Nanobody mutations at a modeled interface with FliS

The target is the flagellar secretion chaperone FliS from Solirubrobacterales: MLSLEPGRPMSTHLAASPQAYRESAVLTAPPERLVVMLYDGARRFLYQAAVTMRSGDVQTSHERLRRAEAIIDHLLATLDMSQGEIALQLESIYIFCQRLIGEARMKQDADKLDKVSELLGELRDAWDQVASAPQAARA

The starting nanobody, numbered sequentially along its chain and not by an antibody scheme, is: EVQLVESGGGLVQPGGSLTLSCAASGFIFRNFMMAWYRQAPGKKRELVAFILKNGSTDYMDSVKGRFTISRDNAKNSVYLQMNSLRAEDTAVYYCAALNIAAGLASWGQGTLVTVSS

Co-folded model of the target and the binder:
Amino acid sequence: MLSLEPGRPMSTHLAASPQAYRESAVLTAPPERLVVMLYDGARRFLYQAAVTMRSGDVQTSHERLRRAEAIIDHLLATLDMSQGEIALQLESIYIFCQRLIGEARMKQDADKLDKVSELLGELRDAWDQVASAPQAARA
Amino acid sequence: EVQLVESGGGLVQPGGSLTLSCAASGFIFRNFMMAWYRQAPGKKRELVAFILKNGSTDYMDSVKGRFTISRDNAKNSVYLQMNSLRAEDTAVYYCAALNIAAGLASWGQGTLVTVSS
């Protein structure tokens, strides 16, 4: 993976400022952490969509669903198929989520959105374990 | 080695029932999400039903109400009860196991279900 380290030269004799280190730490977050953040974002939008769907706010619900779908589209589009069977199963799961969201929109079925969120939650928790245990991820 | 063995497929008439079984070995079964997939002739393999570690389930719309997935952690087994079978349910059915944290994913060899008069 390409590093996002800025090639910025040290401009001061006090270049070890705490603010510069905090910015660098954010830029070096592990890829698994970024995946967890995407799952959390999708689940937040699904929750908001389900609540507004149940309250009859169709316009807000639709906008929240579009945001959740965009995250799932991104996860699917960036999936590394060279990773074998795990990538194939994840691909199928993301496609399944896309279909459930589409059906929920058509039928105004907020319970389906809760089901998608639950499935993504299990995946999210699994990725969070990888992000929190760097040695175990290589198994 | 992770191993999944499906059984219970066969020829059945429309409206009939079958129970598919999947025996798992070589891994800590309770830590895996389990699923059934199917692949009809000339089509891509598709997810039919899943069951999470906590027992939560869901299904593709075309089988909801007719199919029931279940798991028995004591027997390292997952099941698919298929009722009110239709011709379009004809496919090879695959058991699948997934544990992202362990980096493990596996498929069984499949069991053929044929729904025909």

Every structure and binding outcome here is a prediction from a modeled interface, not a measurement.

Trial 1 makes L52→N/I100→V in the starting nanobody, and the predicted strength of binding shrinks. Beforehand, binder L52 in CDR2 lies against target E118, L119 and E122, while I100 in CDR3 meets target L123, A126 and W127. One mutation adds polarity and the other trims a hydrophobic side chain. The variant cannot be placed reliably on FliS, so neither can be singled out. The starting design remains the current lead.

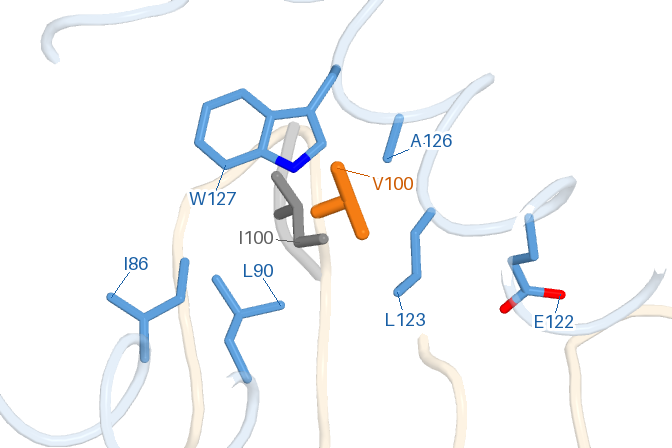
I100→V, overlaid on the starting design's pose, with the old side chain gray, the new one orange and target residues, including L123, A126 and W127, blue. Throughout, dashed lines are the polar contacts of just the one model drawn; a bond that most other predictions lack is treated as absent in the text.

In trial 2, M33→L/N54→S is expected to raise affinity greatly. Binder M33 in CDR1 rests against target I93 and L119, whereas leucine only grazes L119, E122 and L123. In CDR2, position 54 trades a faint contact with target E118 for one with E122, and binder S56 gains a hydrogen bond to target K115. The more compact side chains may let CDR2 settle better, but the contacts do not fully explain so large a gain or assign it to either mutation. Both are carried forward in the current lead.

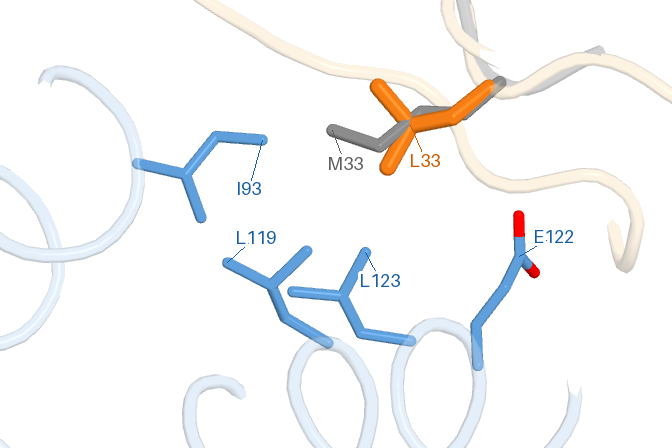
M33→L beside target I93, L119, E122 and L123.

Trial 3 tests L98→V, and predicted affinity is sharply down. In the current lead, this CDR3 leucine makes a hydrophobic contact with target I86. Valine is shorter and branches closer to the backbone, so it may fail to reach that surface, although the variant has no dependable modeled complex to confirm this. L98 stays.

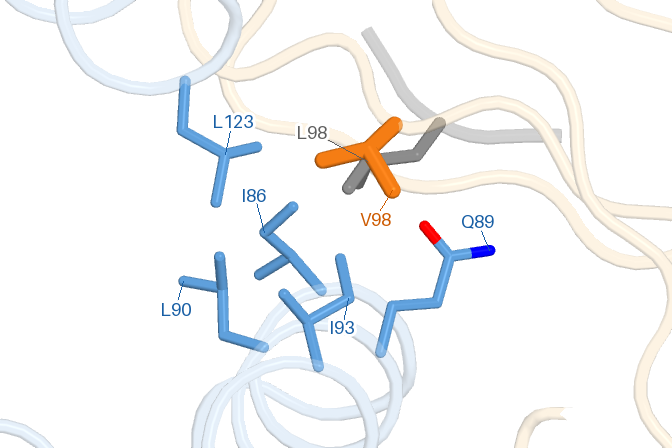
L98→V among target I86, Q89, L90, I93 and L123.

Introduced into the current lead in trial 4, A96→Q/I100→V produces a large loss in predicted binding. Binder A96 only brushes target Q89, and I100 sits against target L123, A126 and W127. Where the variant would sit is uncertain. A long polar glutamine could crowd the base of CDR3, or valine could loosen the hydrophobic contact, and this pair alone cannot separate the two. Neither is kept.

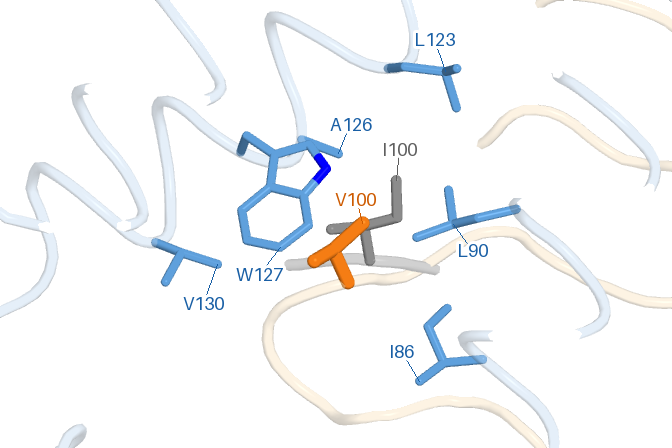
I100→V with nearby target residues, including L123, A126, W127 and V130.

Versus the current lead, the I100→M/G103→L variant of trial 5 is predicted to be much the weaker binder. Methionine puts a longer, more flexible chain where binder I100 meets target L123, A126 and W127. Leucine adds bulk where G103 skims target I86, and it also restricts backbone shapes that glycine allows. Either could upset CDR3, but no trustworthy arrangement of the complex emerges. Both are dropped.

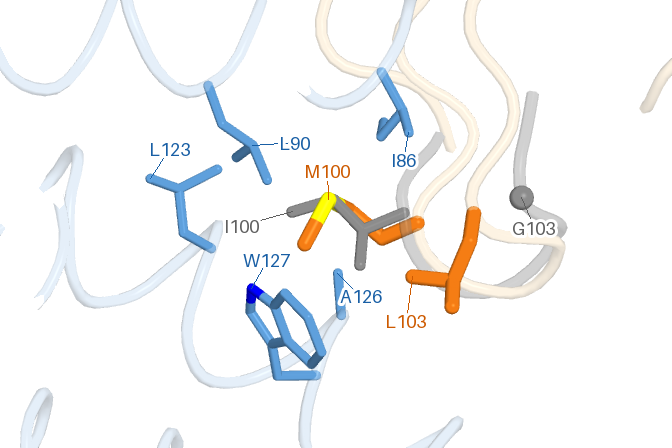
I100→M/G103→L near target I86, L90, L123, A126 and W127.

For the R30→K/I100→V variant of trial 6, the predicted strength of binding persists at about the same level. Binder position 30 in CDR1 makes no lasting contact with FliS as either residue. V100 loses target L123 but still reaches A126 and W127, which appears to be enough. This suggests that A96→Q is the main liability in trial 4. The current lead keeps R30 and I100.

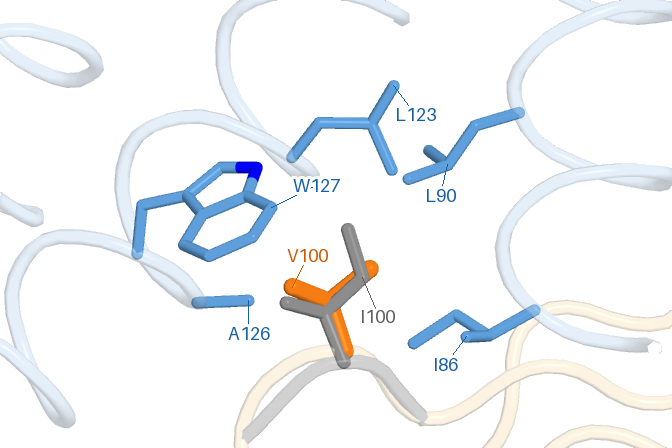
I100→V alongside target I86, L90, L123, A126 and W127.

In trial 7, A105→Q is expected to lower affinity steeply. This CDR3 alanine sits directly against target E85 and I86, and the glutamine variant finds no convincing position on FliS. A plausible reading is that the two surfaces approach closely enough here to admit a methyl group but not a long amide side chain. A105 stays.

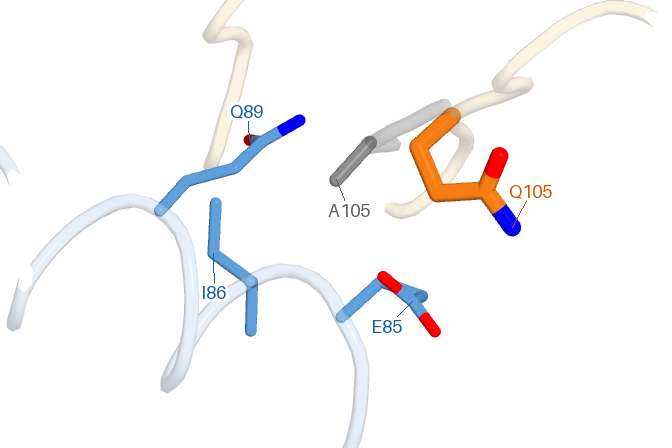
A105→Q next to target E85, I86 and Q89.

Trial 8 tests L52→V, and predicted affinity is down. Leucine spans target E118, L119 and E122, while valine reaches only E122. Binder K53 also loses its backbone hydrogen bond and packing with E122, and S56 loses its hydrogen bond to target K115. A new hydrogen bond from binder S54 to E122 apparently does not compensate. Leucine's reach seems to help seat the whole loop, and it is retained.

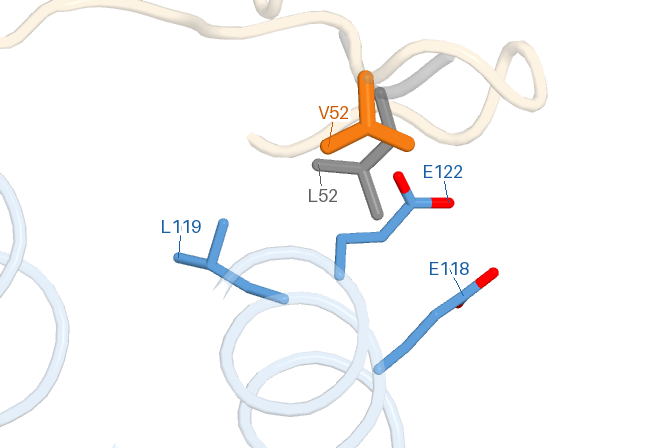
L52→V facing target E118, L119 and E122.

Introduced into the current lead in trial 9, L98→N produces a large loss in predicted binding. Asparagine branches at the same point as leucine, but offers a polar amide where the binder meets target I86. Burying an amide without hydrogen-bond partners is costly, which may explain the result, though the variant's placement is too uncertain to show new contacts. The mutation is discarded.

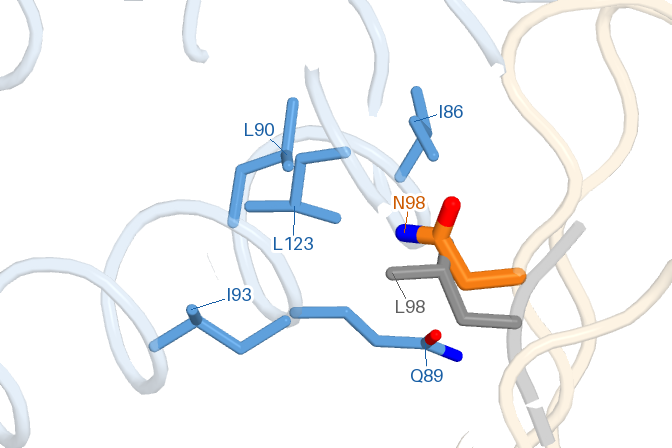
L98→N among target I86, Q89, L90, I93 and L123.

Versus the current lead, the L52→N variant of trial 10 is predicted to be a far weaker binder. Now tested alone, asparagine keeps contact with target E122 but gives up E118 and L119. Binder F50 also parts from target F96, and S56 loses its hydrogen bond to target K115. Together with the valine result, this suggests that position 52 needs nonpolar character as well as length. L52 stays.

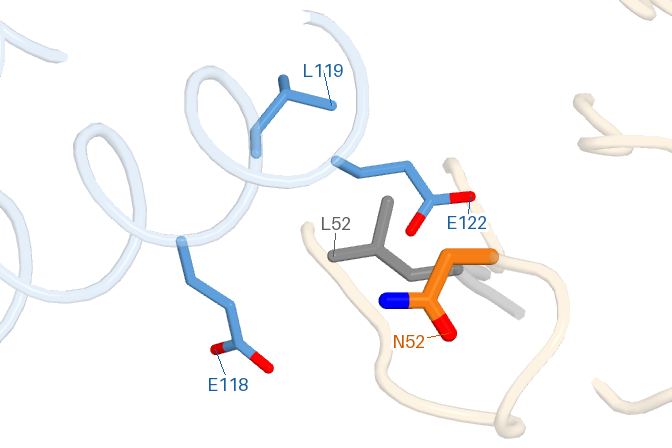
L52→N facing target E118, L119 and E122.

For the K53→N variant of trial 11, the predicted strength of binding shrinks. Asparagine preserves this CDR2 position's backbone hydrogen bond and packing with target E122, and even adds a hydrogen bond to it. Elsewhere, binder D58 loses contact with target K115. Removing a positive charge beside an acidic patch may outweigh the added bond, but the contacts give no clear answer. K53 is retained.

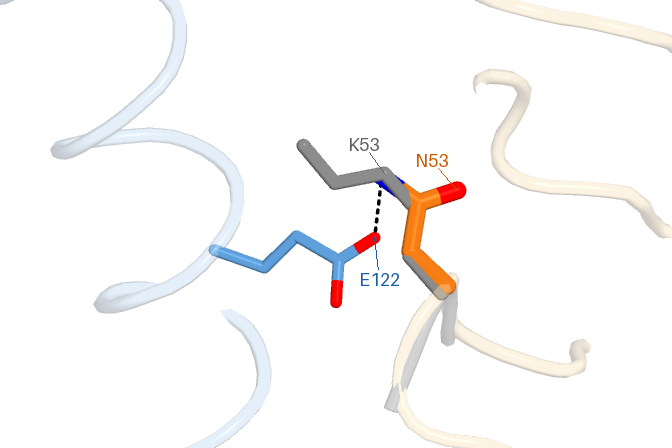
K53→N beside target E122.

In trial 12, L98→F is expected to lower affinity severely. Phenylalanine keeps hydrophobic character at the binder's contact with target I86, but its ring is larger and more rigid, and no reliable complex is obtained. With valine and asparagine also faring badly, the site seems to select for leucine's size and shape as well as its greasiness. The current lead is unchanged.

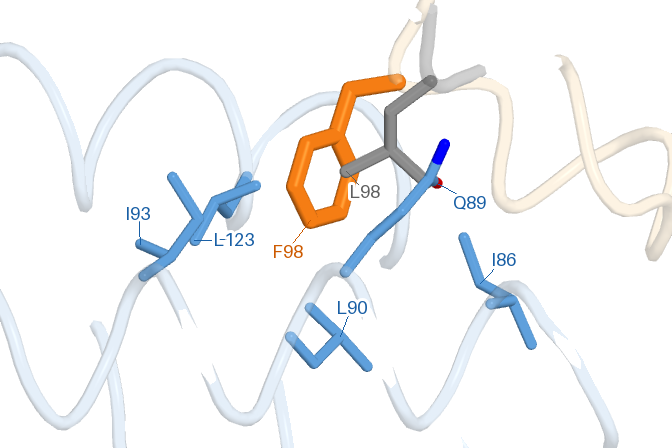
L98→F among target I86, Q89, L90, I93 and L123.

Trial 13 tests L52→R/K53→R, and predicted affinity is down. Both arginines form salt bridges with target E122. R52 still covers target E118, L119 and E122 and adds a hydrogen bond to the backbone of K115. R53 keeps its backbone bond to E122 but loses the packing there, and binder S56 loses its bond to K115. The cost of desolvating and ordering adjacent arginines may exceed what the salt bridges return. Their separate effects are unknown, and neither is kept.

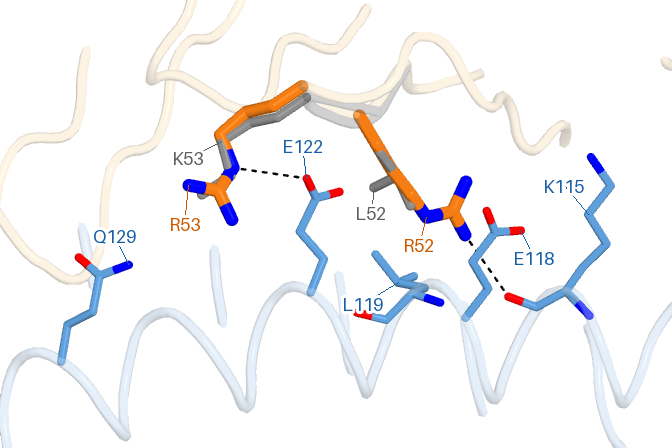
L52→R/K53→R with target K115, E118, L119, E122 and Q129.

Introduced into the current lead in trial 14, D58→I produces a large gain in predicted binding. The CDR2 aspartate leans only on target K115, whereas isoleucine also engages F96, L100 and L119. Nearby, binder L33 gains contact with target E122, F50 gains contact with target I93, and S54 forms a backbone hydrogen bond to E122. The likely reason is that a branched hydrocarbon covers a hydrophobic patch poorly suited to a carboxylate, letting its neighbors settle closer. D58→I joins M33→L/N54→S in the current lead.

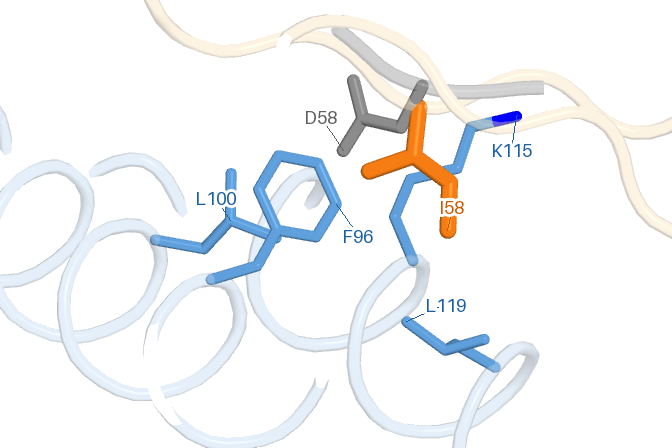
D58→I with target F96, L100, K115 and L119.

Versus the current lead, the K53→Q/A97→L variant of trial 15 is predicted to be the weaker binder. Q53 retains the backbone hydrogen bond and packing with target E122, and L97 in CDR3 retains the backbone bond to target Q89. Binder W107 even gains packing against target E85, so the contacts do not explain the loss. Removing lysine's charge would fit trial 11, but added bulk at 97 could also contribute. Both mutations are dropped.

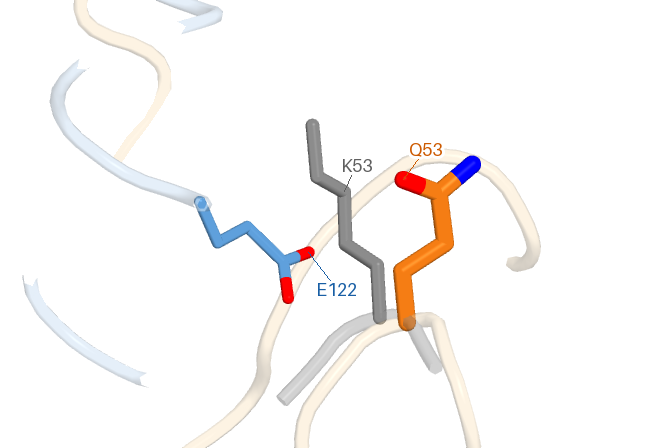
K53→Q beside target E122.

For the A97→G variant of trial 16, the predicted strength of binding holds about steady. Binder position 97 bonds to target Q89 through its backbone, which glycine can do just as alanine does. The methyl group therefore appears to contribute little. With no clear gain, the current lead keeps A97.

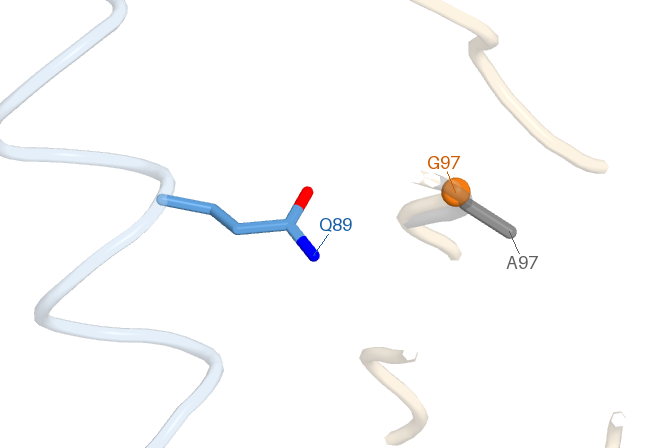
A97→G beside target Q89.

In trial 17, I28→T/I58→S is expected to lower affinity. Binder position 28 in CDR1 has no consistent contact with FliS before or after. Serine at 58 only grazes target F96, L100 and K115 and no longer reaches L119. The contacts that binder L33, F50 and S54 gain in trial 14 also disappear. This points to the loss of isoleucine's hydrophobic bulk at 58, although the mutations are not tested separately. Neither is carried forward.

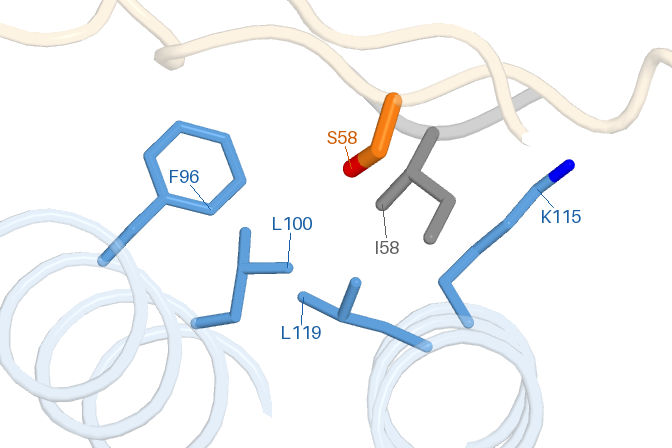
I58→S with target F96, L100, K115 and L119.

The best design overall carries M33→L/N54→S/D58→I. Its interface is modeled with confidence, and it is predicted to bind far more strongly than the starting nanobody. Its sequence is: EVQLVESGGGLVQPGGSLTLSCAASGFIFRNFLMAWYRQAPGKKRELVAFILKSGSTIYMDSVKGRFTISRDNAKNSVYLQMNSLRAEDTAVYYCAALNIAAGLASWGQGTLVTVSS

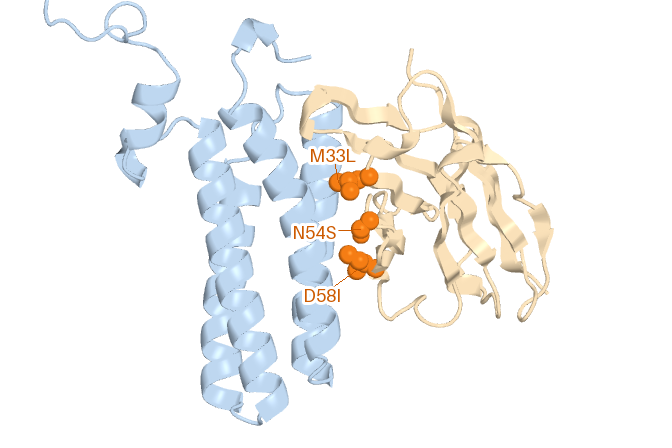
The whole final complex, with FliS pale blue, the nanobody pale orange and the side chains of M33→L/N54→S/D58→I as orange spheres.

The predictions favor a binder that covers the helical face of FliS with well-fitted hydrophobic side chains. The clearest case is binder I58 against target F96, L100, K115 and L119, with binder L47 and F50 covering target I93 and F96 alongside it. Leucine is preferred at binder 52, across target E118, L119 and E122, and at 98, against target I86. Binder 100 suits isoleucine against target L123, A126 and W127 and appears to tolerate valine, while 105 favors a small alanine beside target E85 and I86. Binder L33 and S54 are supported only as a pair.

Polar contacts surround these patches. The binder backbone at 53 and 54 bonds to target E122, at 57 to target K115, and at 97 and 106 to target Q89, while binder S56 bonds to target K115 and E118. Lysine remains the favored side chain at 53. In the framework, E46 pairs with target R99, D61 with target K107 and K112, and W107 bonds to target E85, though no trial tests these positions.

The predictions argue against shortening the leucines at binder 52 and 98 or making them polar, and against an aromatic ring at 98, glutamine at 105 and probably 96, and aspartate or probably serine at 58. Extra hydrogen bonds or salt bridges to target E122 do not by themselves ensure stronger predicted binding. The favored design extends hydrophobic coverage while keeping the existing CDR2 hydrogen bonds in place.